# Nanobody design against a Chitinophaga DUF4136 protein

The nanobody covers a surface made mostly of β-strands and adjoining loops on a DUF4136 domain-containing protein from Chitinophaga. All structures and outcomes here are model predictions, untested by experiment.

Target: MIASSNAFSYIRPDSKGKPYTFNVNFTSKPQSYEISPTEPIDIISVTVLEIDKESGFQEIYNYYIREWNGELLIGVIKKQQFNPIKSEPLDELKDMVLARYEDMVREKRK

Starting nanobody: QVQLQESGGGLVEAGGSLRLSCLGSGLTISGYSMGWFRQAPGKEREFVASIDRNGGITNYADSVKGRFTISRDNAKNTVYLQMSSLKPEDTAVYYCAGRLSRGEFVWGQGTQVTVSS

Backbone model:
């Protein structure tokens, strides 16, 4: 089985209107096939480089997208435990990553 | 009132090594992401490295990857920048910074690093 990856960038302002650049790299890895043979989703590892354009400060965040209680959620892993995070910025990130992942899957079928 | 104090700068030959220290004299650093920046004469300040509050995640500017290592010792309230394989282009004033929140920073006064060829 082969891991897939993709990269993209976007800009999002904070609550004060200050813009930040986010450089995203994500990879997906096949999961064990245990529950549903028709639509298993990989665990998607998402690495985000956040750049504060004013100060130049850069910080890396690591997130995961996976199925959790029947829903696709984004979150972090702490102490080997997935902790989902519900927030508008991360929900948008999740949607952007999932759209590109779906495009990658569709292209491979051609 | 001084909250971050850098030390360890000086003159070093190309190819040499230095370790910079940043003491949180007026700031307890354990709750904050920390970083190093540098500014050469006539240039804008540039990002060098950052480390998250737990020390597990680091980031480096491309120009220093593989040569510089950021670390922290929260018990000593100190952040370090180990610099090796130094080049004349690394000559700059190096500043320690603490990220109190998004967009809010505390800066040190800087320490001079000079790399001679």
């Amino acid at each position: 089985m082969i891991a897939s990856s993709n990269a993209f960038s976007y800009i999002r302002p904070d609550s004060k209107g200050k813009p930040y650049t986010f450089n995203v790299n994500f990879t997906s890895k096949p999961q064990s096939y245990e529950i549903s043979p028709t639509e298993p989703i990989d665990i998607i590892s998402v690495t985000v480089l956040e750049i504060d354009k004013e100060s130049g400060f850069q910080e890396i965040y690591n997130y995961y997208i996976r199925e959790w209680n029947g829903e696709l959620l984004i979150g972090v892993i702490k102490k080997q435990q997935f902790n989902p995070i519900k927030s508008e910025p991360l929900d948008e990130l999740k949607d952007m990553v999932l759209a590109r992942y779906e495009d990658m899957v569709r292209e491979k079928r051609k | 009132q001084v909250q971050l104090q850098e030390s360890g700068g000086g003159l070093v030959e190309a190819g040499g090594s230095l370790r910079l220290s940043c003491l949180g004299s007026g700031l307890t650093i354990s709750g904050y992401s920390m970083g190093w920046f540098r500014q050469a004469p006539g240039k804008e300040r540039e990002f060098v490295a950052s480390i998250d509050r737990n020390g597990g995640i680091t980031n480096y500017a491309d120009s220093v990857k593989g040569r510089f290592t950021i670390s922290r010792d929260n018990a000593k309230n100190t952040v370090y920048l180990q610099m090796s394989s130094l080049k004349p282009e690394d000559t700059a004033v190096y500043y320690c910074a603490g990220r109190l929140s998004r967009g809010e920073f505390v800066w040190g006064q800087g320490t001079q690093v000079t790399v001679s060829s």

Numbering is sequential along each chain, not an antibody scheme. Swaps are always in the binder, and each mutant is made from and compared with the running best, initially the starting nanobody.

## 1. Asn54Gln and Asn59Leu

In CDR2, Asn54 has no steady target contact, while Asn59 hydrogen-bonds to target Gln58 and touches Ile60. The mutant ranks better and becomes the running best. Gln54 remains free, but Leu59 lies along target Gln58, Glu59 and Ile60, suggesting that broader nonpolar contact outweighs the lost bond.

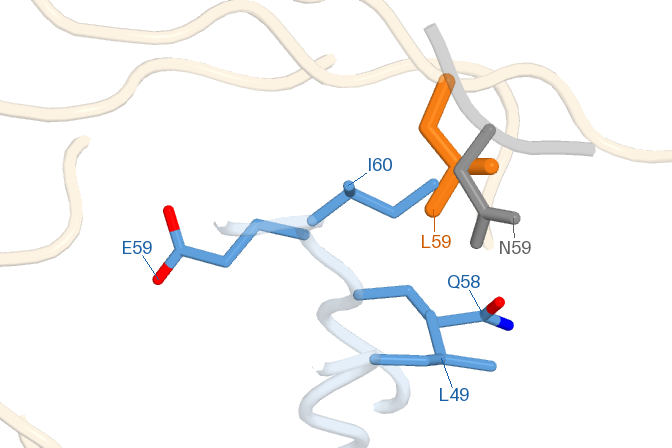
Asn59Leu beside target Gln58, Glu59 and Ile60, with the old side chain gray, the new one orange and target residues blue. The close-ups each come from a single predicted structure, whose polar contacts are dashed; the text counts only contacts that most of the models share.

## 2. Arg102Leu and Glu104Leu

CDR3's Arg102 touches target Asp14, Tyr20 and Phe22, bonds through its backbone to Ser15 and forms a salt bridge with Glu50. Glu104 only grazes target Ser15. The calculation strongly disfavors this pair and finds no reliable binding position. Leucine cannot replace the salt bridge, a likely cause.

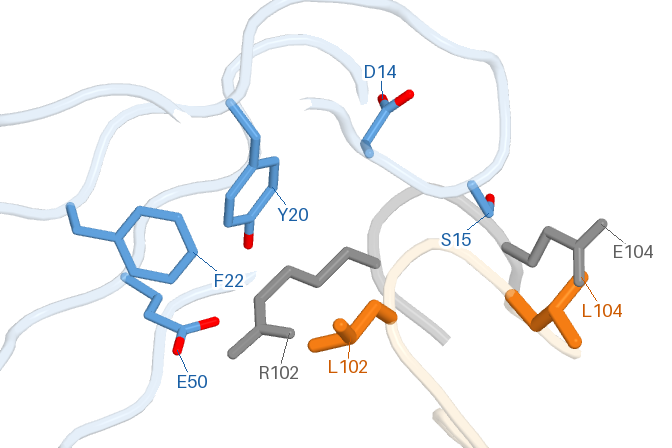
Arg102Leu and Glu104Leu overlaid on the earlier pose, near target Ser15, Tyr20 and Glu50.

## 3. Ser33Met and Phe105Leu

Ser33 in CDR1 touches target Phe57 and hydrogen-bonds to Glu59; Phe105 in CDR3 rests against target Asp52, Ser55 and Phe57. This mutant ranks far worse and cannot be placed with confidence. Methionine lacks the hydroxyl and may crowd the site.

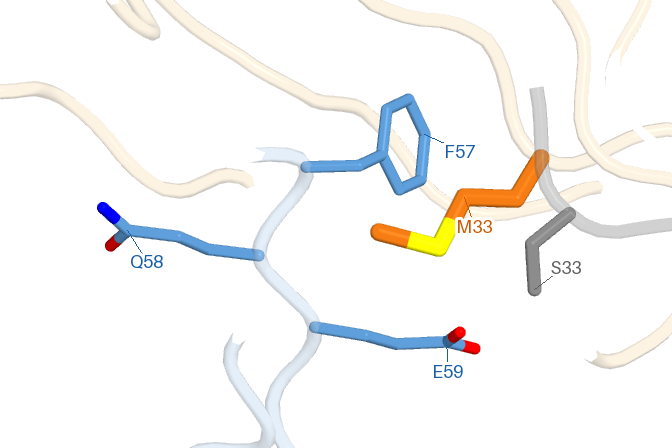
Ser33Met with target Phe57, Gln58 and Glu59.

## 4. Ser50Pro, Ile57Phe and Arg99Thr

Ser50 touches target Phe57 and bonds to the Gln58 backbone, and binder Ile57 meets target Ile60. Arg99 contacts target Phe57, pairs with Glu59 and hydrogen-bonds to Tyr61. Predicted binding is much weaker, and the pose is uncertain. Either the missing charge or a proline within a binder strand could be responsible.

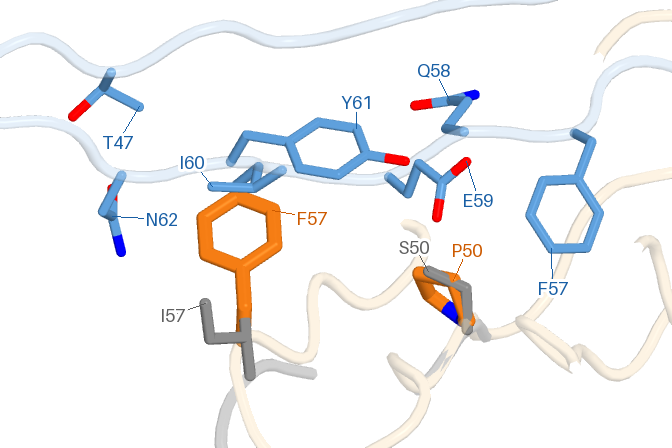
Ile57Phe and Ser50Pro overlaid on the earlier pose, along target Phe57 to Asn62.

## 5. Leu59Pro and Arg102Ile

Leu59 covers target Gln58 to Ile60, and Arg102 pairs with target Glu50. The result ranks far worse, without a dependable pose. Isoleucine removes the charge, and proline may distort the binder's strand.

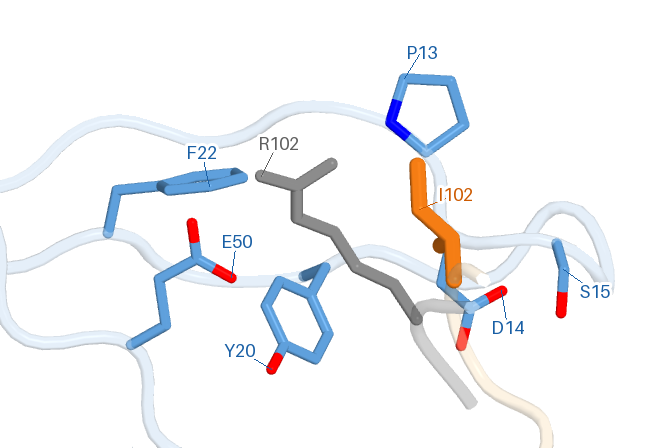
Arg102Ile overlaid on the earlier pose, near target Asp14, Tyr20, Phe22 and Glu50.

## 6. Leu59Asn and Phe105Ile

Leu59 spans target Gln58 to Ile60, while Phe105 meets target Asp52, Ser55 and Phe57. The calculation disfavors the mutant. Asn59 reaches only target Ile60, Ile105 loses target Asp52, and binder Arg99 loses its bond to target Tyr61. Reduced coverage at either swapped position may matter.

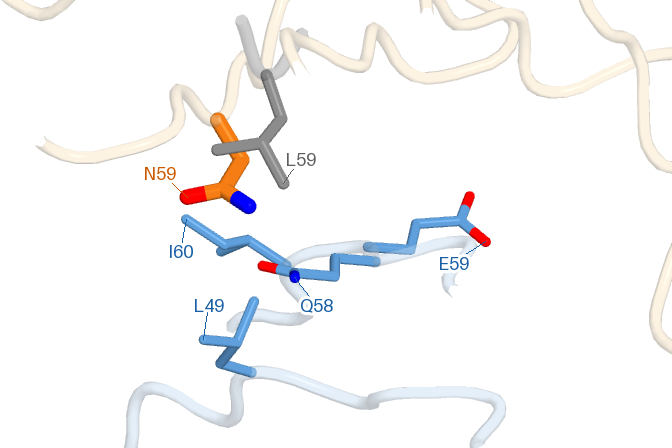
Leu59Asn with target Gln58, Glu59 and Ile60.

## 7. Arg102His and Gly103Tyr

Arg102 holds target Ser15 and Glu50, and Gly103's backbone bonds to target Lys16. This pair ranks worse. His102 bonds to target Lys18 and Tyr20, while Tyr103 bonds to target Asp14 and touches Lys16 and Lys18. These contacts apparently fail to make up for the lost Glu50 salt bridge.

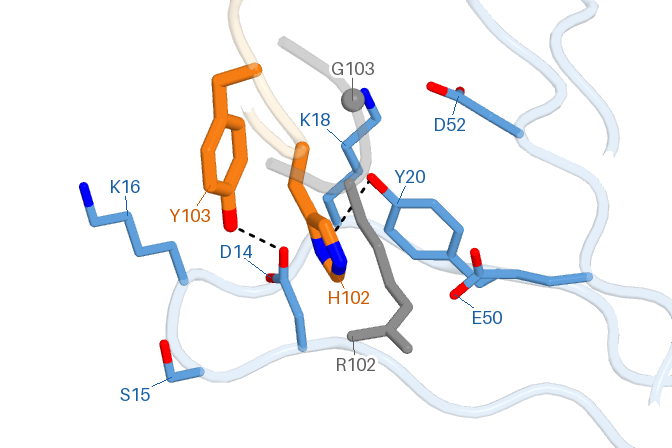
Arg102His and Gly103Tyr among target Asp14, Lys16, Lys18, Tyr20 and Glu50.

## 8. Asp52Asn and Arg53Tyr

Neither of these CDR2 residues contacts the target steadily. The mutant is predicted to bind more tightly and becomes the running best. Asn52 bonds to the target's Ile60 backbone, and both new side chains touch target Tyr61, as binder Ser33, Gln54 and Ile57 now do too. Enclosing that aromatic ring probably drives the gain.

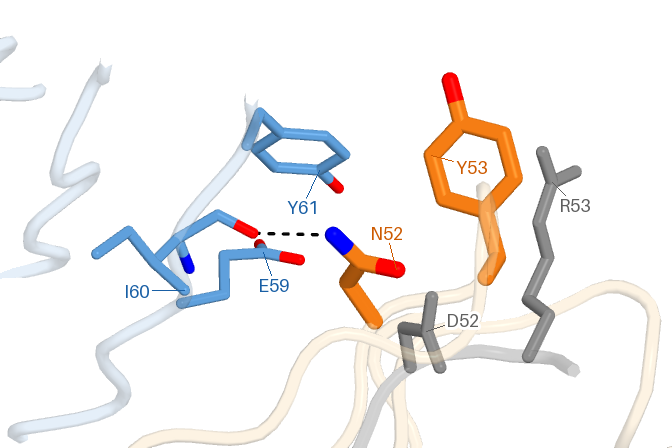
Asp52Asn and Arg53Tyr beside target Glu59, Ile60 and Tyr61.

## 9. Ser33Asn and Arg99Met

Ser33 hydrogen-bonds to target Glu59 and Tyr61, Arg99 forms a salt bridge with that glutamate, and both touch target Phe57. The calculation strongly disfavors the swaps and yields no trustworthy pose. Changing both partners of Glu59 may leave its charge poorly satisfied.

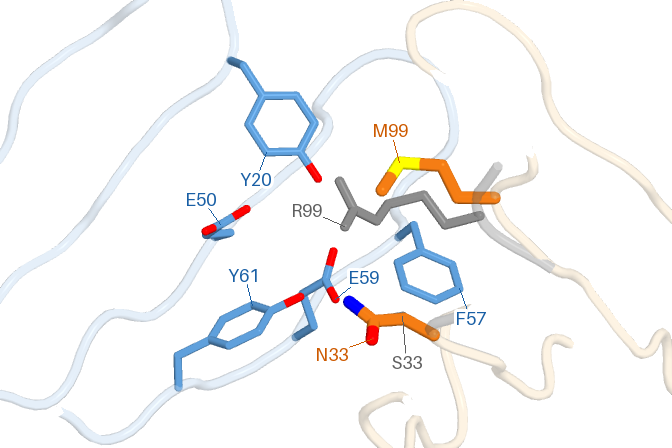
Arg99Met and Ser33Asn overlaid on the earlier pose, near target Phe57, Glu59 and Tyr61.

## 10. Ser33His and Gly35Leu

Ser33 sits against target Phe57 and bonds to Glu59 and Tyr61; Gly35 just brushes Phe57. The mutant ranks far worse, its placement uncertain. Two larger side chains probably take up room that the target's phenyl ring needs.

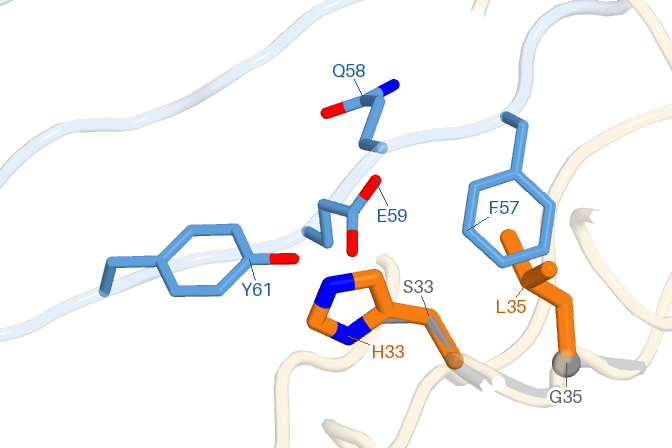
Ser33His and Gly35Leu overlaid on the earlier pose, near target Phe57, Glu59 and Tyr61.

## 11. Ile57Leu and Phe105Ile

Binder Ile57 lies along target Ile60 to Asn62, and Phe105 touches target Asp52, Ser55 and Phe57. Weaker binding is predicted. Leu57 keeps the same partners, but Ile105 loses target Asp52 and binder Ser33 loses its bond to target Tyr61. Leucine seemingly adds nothing to offset these losses.

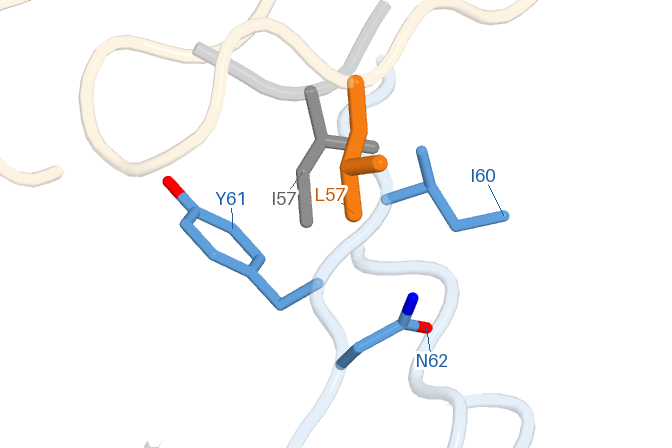
Ile57Leu with target Ile60, Tyr61 and Asn62.

## 12. Tyr53Arg and Phe105Ile

Tyr53 rests on target Tyr61, and Phe105 on target Asp52, Ser55 and Phe57. This combination ranks worse. Arg53 only skims target Glu59, Ile105 retains just Phe57, and binder Asn52 loses target Ile60 and Tyr61. The tyrosine may help hold CDR2 in place.

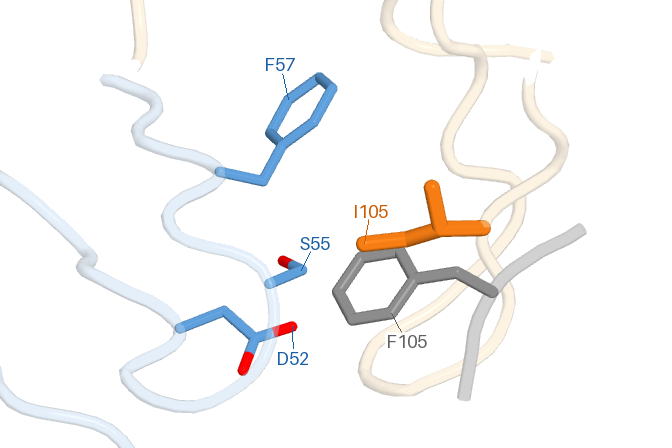
Phe105Ile with target Asp52, Ser55 and Phe57.

## 13. Ile57Asp, Glu104Val and Phe105Ile

Binder Ile57 touches target Ile60 to Asn62, Glu104 grazes target Ser15, and Phe105 meets target Asp52, Ser55 and Phe57. The calculation favors this mutant, making it the running best. Asp57 keeps isoleucine's contacts and adds hydrogen bonds to the backbone and side chain of target Asn62. Val104 still only grazes Ser15, and Ile105 touches only Phe57, which binder Ala97 now joins. The new bonds plausibly explain the gain, though no swap is isolated.

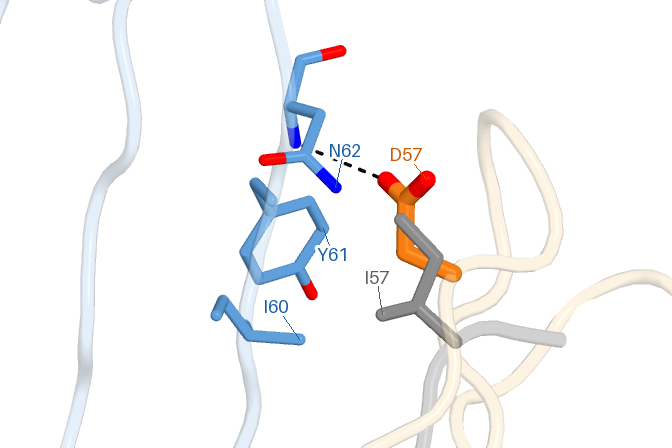
Ile57Asp with target Ile60, Tyr61 and Asn62.

## 14. Tyr53Glu, Arg102Ser and Gly103His

Tyr53 contacts target Tyr61, Arg102 holds target Ser15 and Glu50, and Gly103 bonds to target Lys16. Predicted binding is much weaker. Glu53 touches and bonds to Tyr61, but Ser102 keeps only target Asp14 and Tyr20, and His103 touches Lys16 without the bond. Losing the arginine again looks costly.

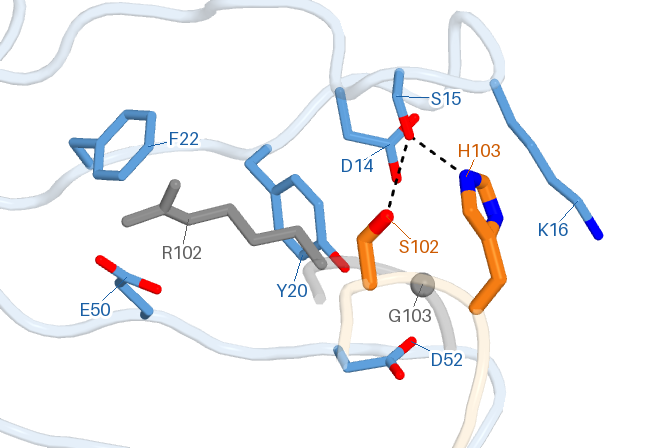
Arg102Ser and Gly103His near target Asp14, Ser15, Lys16, Tyr20 and Glu50.

## 15. Ser33Pro, Thr58Lys and Leu59Val

Ser33 bonds to target Glu59 and Tyr61, Thr58 brushes target Ile60, and Leu59 covers target Gln58 to Ile60. The mutant ranks worse. Lys58 and Val59 keep their predecessors' partners, while Pro33 touches target Phe57 and Glu59 but makes neither hydrogen bond. The missing hydroxyl is a likely contributor.

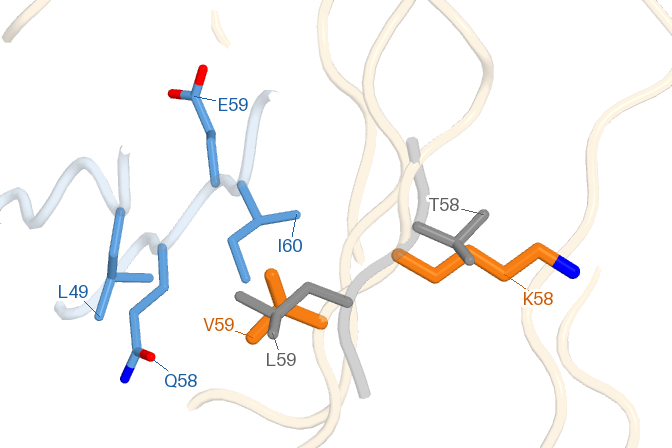
Leu59Val and Thr58Lys beside target Gln58, Glu59 and Ile60.

## 16. Asn52Val, Asp57Gly and Val104Lys

Asn52 bonds to the target's Ile60 backbone, Asp57 bonds to target Asn62, and Val104 skims target Ser15. The calculation strongly disfavors this set. Val52 touches target Glu59 to Tyr61, Gly57 hardly reaches the strand, and Lys104 has no steady partner. Losing these CDR2 hydrogen bonds probably loosens the loop's hold.

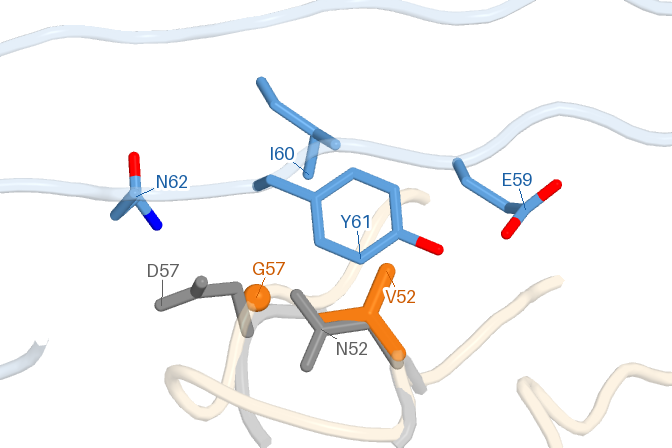
Asp57Gly and Asn52Val along target Glu59 to Asn62.

## What the predictions favor

Mutant 13 is the overall best, ranking far better than the start with a confidently modelled interface. It carries Asp52Asn, Arg53Tyr, Asn54Gln, Ile57Asp, Asn59Leu, Glu104Val and Phe105Ile.

Final nanobody: QVQLQESGGGLVEAGGSLRLSCLGSGLTISGYSMGWFRQAPGKEREFVASINYQGGDTLYADSVKGRFTISRDNAKNTVYLQMSSLKPEDTAVYYCAGRLSRGVIVWGQGTQVTVSS

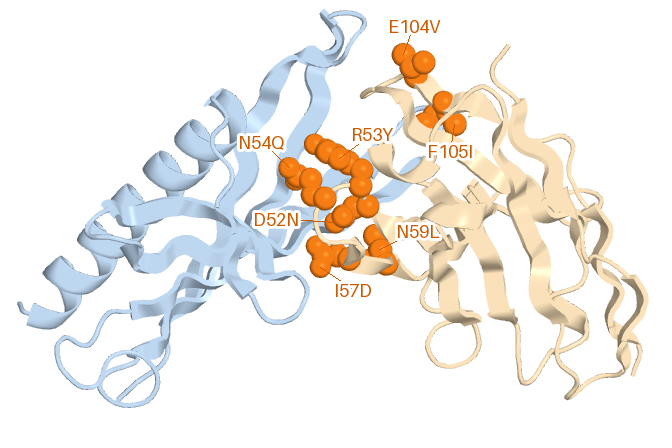
The final complex, with the target pale blue, the binder pale orange and side chains that differ from the start as orange spheres.

Every mutant combines swaps, so preferences at single positions are inferences. The target strand from Phe57 to Tyr63 carries much of the interface. Along it, the predictions favor binder side chains that can hydrogen-bond at 52 and 57 (Asn and Asp), an aromatic at 53 against target Tyr61, and leucine at 59. Binder Gln54 ends up bonding to target Tyr63 and Lys78.

Around target Phe57, they favor small binder residues, namely Ser33, Gly35 and Ser50, beside framework Phe37. Ile105 is tolerated here, but appears in three disfavored mutants and has no demonstrated benefit.

The target's acidic residues appear to want long, positive partners: binder Arg99 for Glu59, and Arg102 for Glu50. Every mutant replacing either arginine ranks worse or far worse. The predictions also argue against bulk at binder positions 33, 35 and 103, proline at 33, 50 or 59, and giving up CDR2's hydrogen bonds to the target backbone.